Student: The target is a response regulator from Halobacteria, possibly a single domain of it. Where does the nanobody sit?
Target sequence: MTAPETDETILVADDDEEIREVIRFKLQSEASVVTAADGHECWEYLQSHREDPPSVLVLDVMMPRMNGRQVLERVRDDEAFDAMAVVVLTSIGRSDQVVEALETGATDYMNKPFSPDELLARIRRARG
Starting nanobody: QVQLVESGGGSVQAGGSLRLSCAASGQPDRLAGMGWFRQAPGKEREGVAALMTVLGITYYADSVKGRFTVSLDNAKNTVYLQMNSLKPEDTALYYCAAAQYFRRGRFLPSRWKYWGQGTQVTVSA

Here is the predicted structure of the unmutated complex.
């Protein structure tokens, strides 16, 4: 494992610890990875880092306790996060949730279960 | 920096057709939305058509629905606007626009970060 070459941060919000750690392990060579277990933790991190926000937020919008839709709306209503990409995680067969997220400001999406290689590729493309 | 270059404008008689092109360069992979706006003399810039690149979903202003078609050629990073059954009211400077993501109010110019210089479409009676 090597440390990332940049000081870029990727924030991963998902209530499943195993998913957070799989994503962290895959992404740690690309960036500093911060995790949030719910929407409250996610939003608190974003608000405390308005002057240096993550370059990418990976956001699970499928969880009942994770209000990812509200986080997405708040992010896109706040100019501090205009440059932050948002890659939403969703379930296969929930095309209505994918469309709604993209129409609200998500940059891209990835179905669960996902290939970590595919997720990294999506993050690389979305990072700007 | 994303750069957008429009082409295909011109003069045509009412009922005619034109096809506008907009080539995107400078890291167009990060664009989630591409679209077309227009501005007639003395009027505000208005949205015409938009395309969500991720899913290929298209959106149209009511005034052009059924007559205009927006499409994307991913291999060329080029968005097109096929304009059929043109009317004198379609006369305007047409701008290509792009954004890293959609937002509510997709036809508000403030929601789009990158703009071309525009191409003139003139429709004579």
């Amino acid at each position: 494992m090597t440390a990332p070459e940049t000081d870029e941060t990727i924030l991963v919000a998902d209530d499943d610890e195993e998913i957070r750690e799989v994503i962290r392990f895959k992404l740690q060579s690309e960036a500093s990875v911060v995790t949030a277990a719910d929407g409250h933790e996610c939003w608190e991190y974003l608000q405390s880092h308005r002057e240096d926000p993550p370059s990418v937020l990976v956001l699970d919008v499928m969880m009942p306790r994770m209000n990812g839709r509200q986080v997405l709306e708040r992010v896109r209503d706040d100019e501090a996060f205009d440059a932050m990409a948002v890659v939403v995680l969703t379930s296969i067969g929930r095309s209505d949730q994918v469309v709604e997220a993209l129409e609200t400001g998500a940059t891209d999406y990835m179905n669960k279960p996902f290939s970590p290689d595919e997720l990294l590729a999506r993050i690389r493309r979305a990072r700007g | 920096q994303v750069q957008l270059v429009e082409s295909g404008g011109g003069s045509v008689q009412a009922g005619g057709s034109l096809r506008l092109s907009c080539a995107a360069s400078g890291q167009p992979d990060r664009l989630a939305g591409m679209g077309w706006f227009r501005q007639a003399p003395g009027k505000e810039r208005e949205g015409v058509a938009a395309l969500m690149t991720v899913l290929g979903i298209t959106y149209y202003a009511d005034s052009v629905k059924g007559r205009f078609t927006v499409s994307l050629d991913n291999a060329k990073n080029t968005v097109y606007l096929q304009m059929n059954s043109l009317k004198p009211e379609d006369t305007a400077l047409y701008y290509c626009a792009a954004a890293q993501y959609f937002r509510r109010g997709r036809f508000l110019p403030s929601r789009w970060k990158y703009w071309g210089q525009g191409t003139q479409v003139t429709v004579s009676a």

Tutor: Its CDR loops cover the target's helix around Leu102 and Glu103, the following loop and strand, and patches near Arg76 and the C-terminus. Numbering is sequential along each chain, not an antibody scheme. All structures and binding changes here are computed, not observed.

Student: Would one anticipate weaker binding from Q100R+R106S+F107L, in CDR3?

Tutor: No, one would anticipate better binding. Binder Arg100 only grazes target Thr107, Ser106 gives up a salt bridge to target Glu103, and position 107 makes no steady contact either way. However, binder Arg103 and Arg104 gain salt bridges to target Asp77 and Glu100, suggesting the loop settles differently. No single change can be credited, and all three enter the parent sequence.

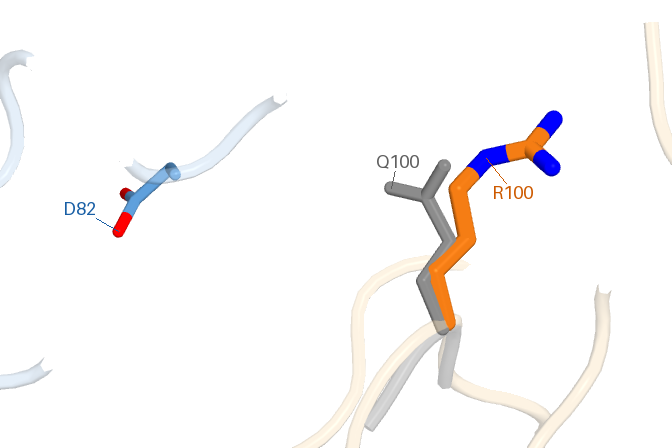
Q100R near target Asp82, with the old side chain gray, the new one orange and target residues blue. These views use one predicted model apiece and draw its polar contacts as dashes; the text follows the consensus of the predictions, so the two can differ.

Student: Is D29F, in CDR1, predicted to be enhancing, neutral or detrimental?

Tutor: Enhancing, so it is carried forward. Binder Asp29 only brushes target Arg125, whereas Phe29 reaches lightly along Arg125 to Gly128. A ring may suit this terminus better than a carboxylate, though such faint contacts explain little.

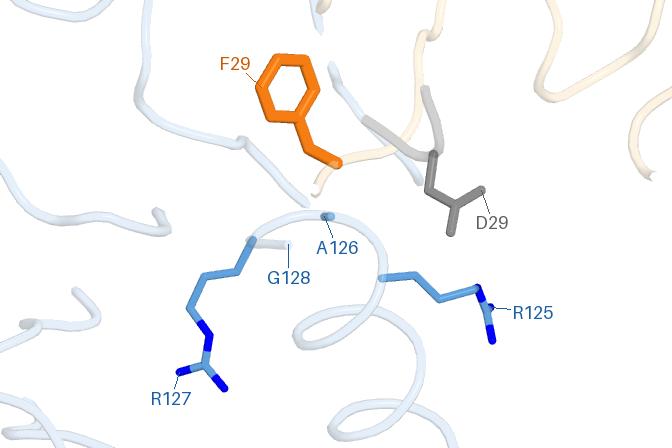
D29F beside target Arg125 to Gly128, with the old binder laid onto the new pose.

Student: Would R100Y+R104Y, in CDR3, disrupt binding?

Tutor: Yes, severely, the predictions say. In the parent sequence, Arg100 now hydrogen-bonds to the backbone of target Ala83, Ala126 and Arg127; tyrosine loses those bonds. Binder Tyr104 hydrogen-bonds to target Glu103 but forfeits the salt bridge to Glu100. Losing either arginine could be responsible.

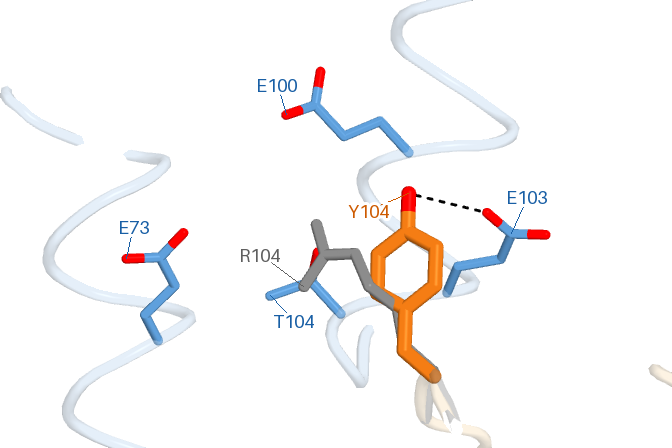
R104Y among target Glu73, Glu100, Glu103 and Thr104.

Student: Is F29L+F102M likely to gain or lose affinity?

Tutor: It is predicted to lose affinity. Binder Leu29 has no lasting hold on the target's terminus. In CDR3, Met102 keeps the backbone hydrogen bond to target Gly105 but no longer rests against Glu103. Both rings may supply useful surface, so they stay.

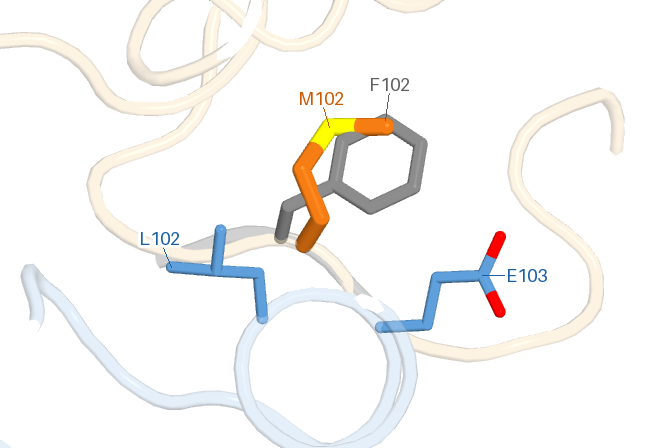
F102M next to target Leu102 and Glu103.

Student: Would one expect R30I+R104L+L108E to bind less well than the parent sequence?

Tutor: No, comparable binding is expected. In CDR1, Ile30 removes a positive charge near target Arg125, bonds to its backbone and nestles against Asp108, Arg125 and Ala126. Binder Leu104 loses the links to target Glu100 and Thr104, while position 108 stays clear of the target. A gain and a loss may cancel; none is kept.

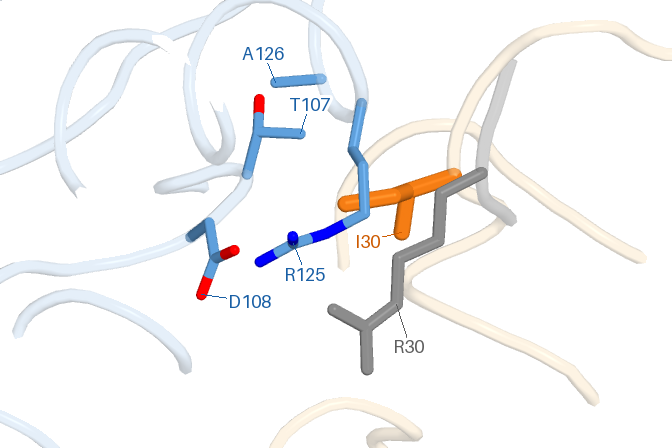
R30I with target Thr107, Asp108, Arg125 and Ala126.

Student: How would you classify the predicted effect of L55K, in CDR2?

Tutor: Strongly detrimental. Binder Leu55 lies against target Val99, Leu102 and Tyr109. Lysine trades Val99 for Val98 and keeps the others, but brings a charge into a hydrophobic patch, probably at a high cost in lost hydration.

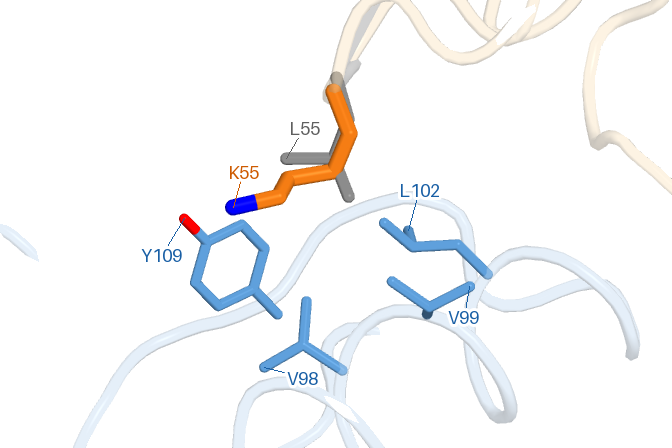
L55K against target Val98, Val99, Leu102 and Tyr109.

Student: Would R30K+R100S+Y101F disturb binding?

Tutor: Yes, binding is modelled as weaker. Binder Lys30 remains positive and just skims target Arg125, and Ser100 is too short for arginine's backbone bonds. In CDR3, Phe101 still covers target Arg76, Asp82 and Gly105, but lacks the hydroxyl that bonds to Asp82. Those missing hydrogen bonds are plausible causes.

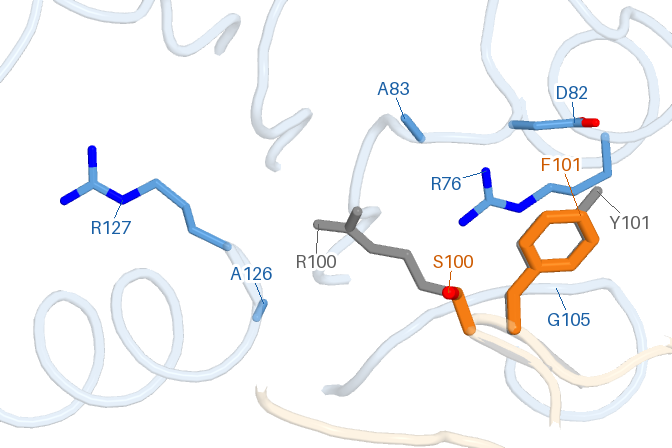
Y101F and R100S near target Arg76, Asp82, Ala83, Ala126 and Arg127.

Student: Should I57L, in CDR2, gain or lose affinity?

Tutor: Likely neither; predicted affinity holds. Both isomers lean on target Val99, which seems indifferent to their branching. Binder Arg30 gains a backbone bond to target Arg125 without evident benefit, and Ile57 stays.

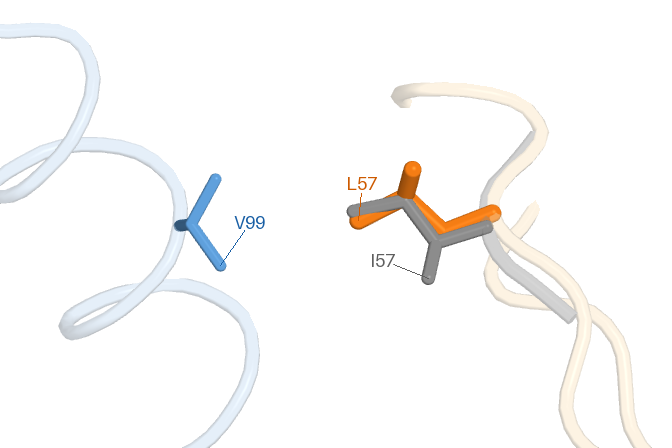
I57L beside target Val99.

Student: Would one anticipate poorer binding from P28E+Y101R+R103Q?

Tutor: Yes, much poorer binding is anticipated. In CDR1, Glu28 loses proline's faint touch on target Gly128. Binder Arg101 bonds to the backbone of target Asp82 but puts a like charge beside Arg76. Binder Gln103 surrenders the bonds to target Arg76 and Asp77. Repulsion may contribute, but the changes cannot be separated here.

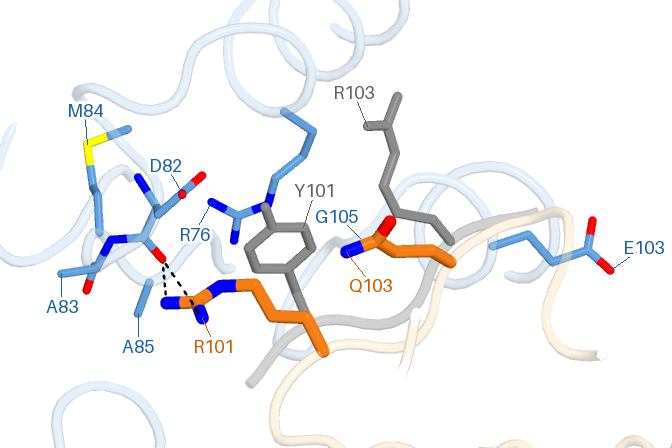
Y101R and R103Q around target Arg76, Asp82, Glu103 and Gly105.

Student: Do the predictions make F29S+R100Q+R104K enhancing, neutral or detrimental?

Tutor: Detrimental. Binder Ser29 brushes only target Arg125, and Gln100 loses arginine's backbone bonds. Binder Lys104, although positive, no longer links to target Glu100 or Thr104. Arginine's reach and multiple hydrogen-bond donors may matter beyond its charge.

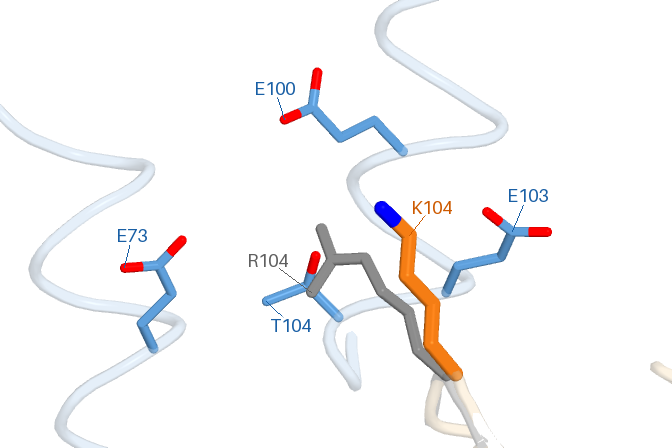
R104K among target Glu73, Glu100, Glu103 and Thr104.

Student: Would A32S+M52R+R103W disrupt binding?

Tutor: Yes, a large loss is predicted, and the complex cannot be placed reliably, so the new contacts are unknown. In the parent sequence, CDR1's Ala32 grazes target Thr107, CDR2's Met52 meets Leu102, and CDR3's Arg103 pairs with Asp77. A charge beside Leu102 or a bulky tryptophan could interfere, but that is conjecture.

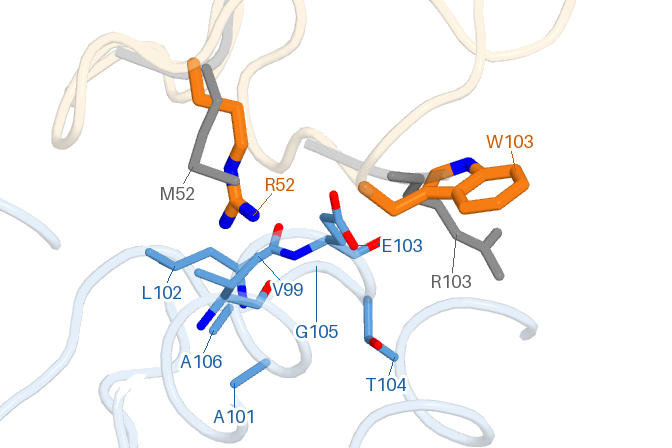
R103W and M52R laid onto the earlier pose, near target Val99, Leu102, Glu103 and Gly105.

Student: Is P28N+R30I, in CDR1, likely to gain or lose affinity?

Tutor: It is predicted to gain, and both changes join the parent sequence. Binder Asn28 sits more firmly on target Gly128 than proline does. Ile30 again replaces repulsion from target Arg125 with a backbone bond and contact with Asp108, Arg125 and Ala126. This time binder Arg104 is retained, which fits the earlier idea of cancellation, though Asn28 may also help.

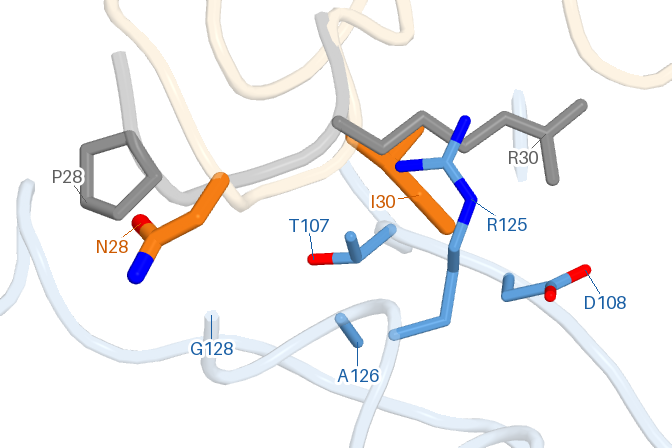
R30I and P28N by target Asp108, Arg125, Ala126 and Gly128.

Student: Would one expect V54F+Y59F+F102I to bind less well?

Tutor: Yes, far weaker binding is expected. In CDR2, Phe54 keeps target Leu102 but loses Tyr109, and Phe59 cannot hydrogen-bond to target Glu103. Binder Ile102 loses the backbone bond to target Gly105. Even binder Ile30 loosens its grip, hinting that the whole fit shifts.

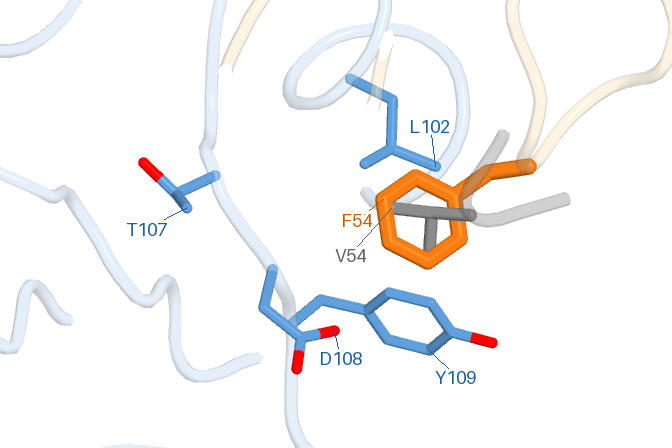
V54F near target Leu102, Thr107, Asp108 and Tyr109.

Student: How would you classify I30V+L55F+R100H in the predictions?

Tutor: Strongly detrimental. Binder Val30 retains only target Ala126, and His100 loses the backbone bonds to Ala126 and Arg127. Binder Phe55 actually covers more of the hydrophobic patch, adding target Val98 and Tyr109. Either that cannot offset the losses or the ring itself fits poorly.

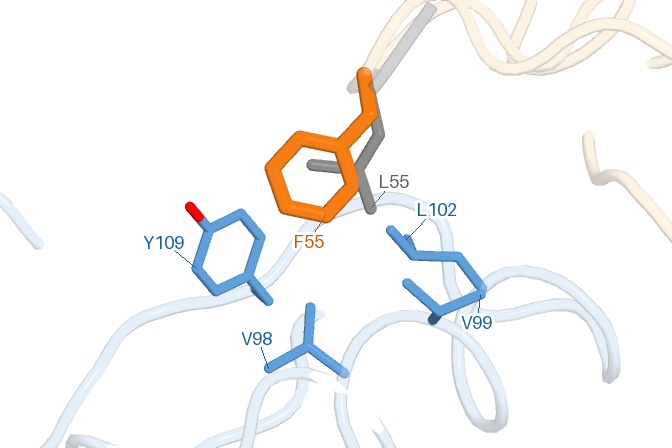
L55F against target Val98, Val99, Leu102 and Tyr109.

Student: Would R103Q alone disrupt binding?

Tutor: No, predicted binding looks undisturbed, and the parent sequence stands. Glutamine gives up the salt bridge to target Asp77 and the bond to Arg76's backbone, while binder Arg104 gains a salt bridge to target Glu103, perhaps compensating. This suggests that the loss with P28E+Y101R+R103Q owes more to the other changes, although the parent sequence differs.

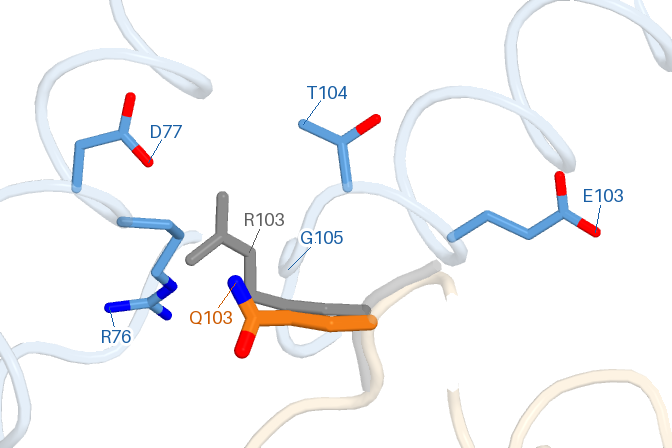
R103Q near target Arg76, Asp77, Glu103, Thr104 and Gly105.

Student: Which design comes out best overall?

Tutor: The one carrying P28N+D29F+R30I+Q100R+R106S+F107L. It is predicted to bind far better than the start, with a confidently modelled interface.
Final nanobody: QVQLVESGGGSVQAGGSLRLSCAASGQNFILAGMGWFRQAPGKEREGVAALMTVLGITYYADSVKGRFTVSLDNAKNTVYLQMNSLKPEDTALYYCAAARYFRRGSLLPSRWKYWGQGTQVTVSA

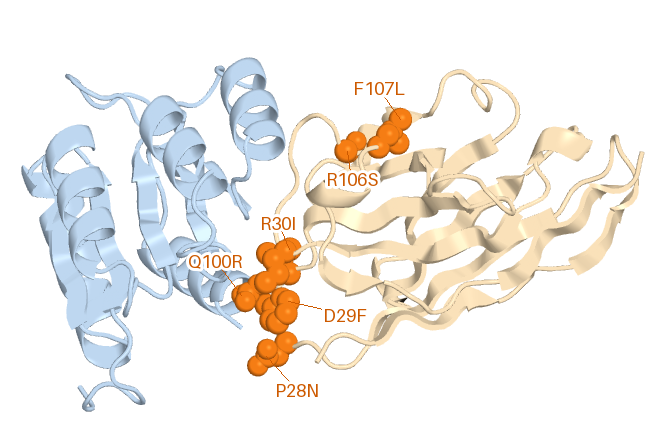
The final complex, with the target pale blue, the binder pale orange and side chains that differ from the start as orange spheres.

Student: What does this target want from a binder?

Tutor: The predictions favor hydrophobic side chains at binder positions 52, 54, 55 and 57, over target Val99, Leu102 and Tyr109, with isoleucine or leucine equally acceptable at 57. At the target's C-terminus they favor Phe29, the pairing of Asn28 with Ile30, and Arg100 reaching the backbone. The best design also keeps binder Tyr59 bonded to target Glu103, Tyr101 to Asp82, Phe102's backbone to Gly105, and Arg104 to Glu100, while position 103 tolerates glutamine.

The clearest thing to avoid is lysine at binder position 55. More tentatively, since these changes come in groups, avoid positive charges facing target Arg76 or Arg125, and replacing binder Arg100, Tyr101 or Phe102.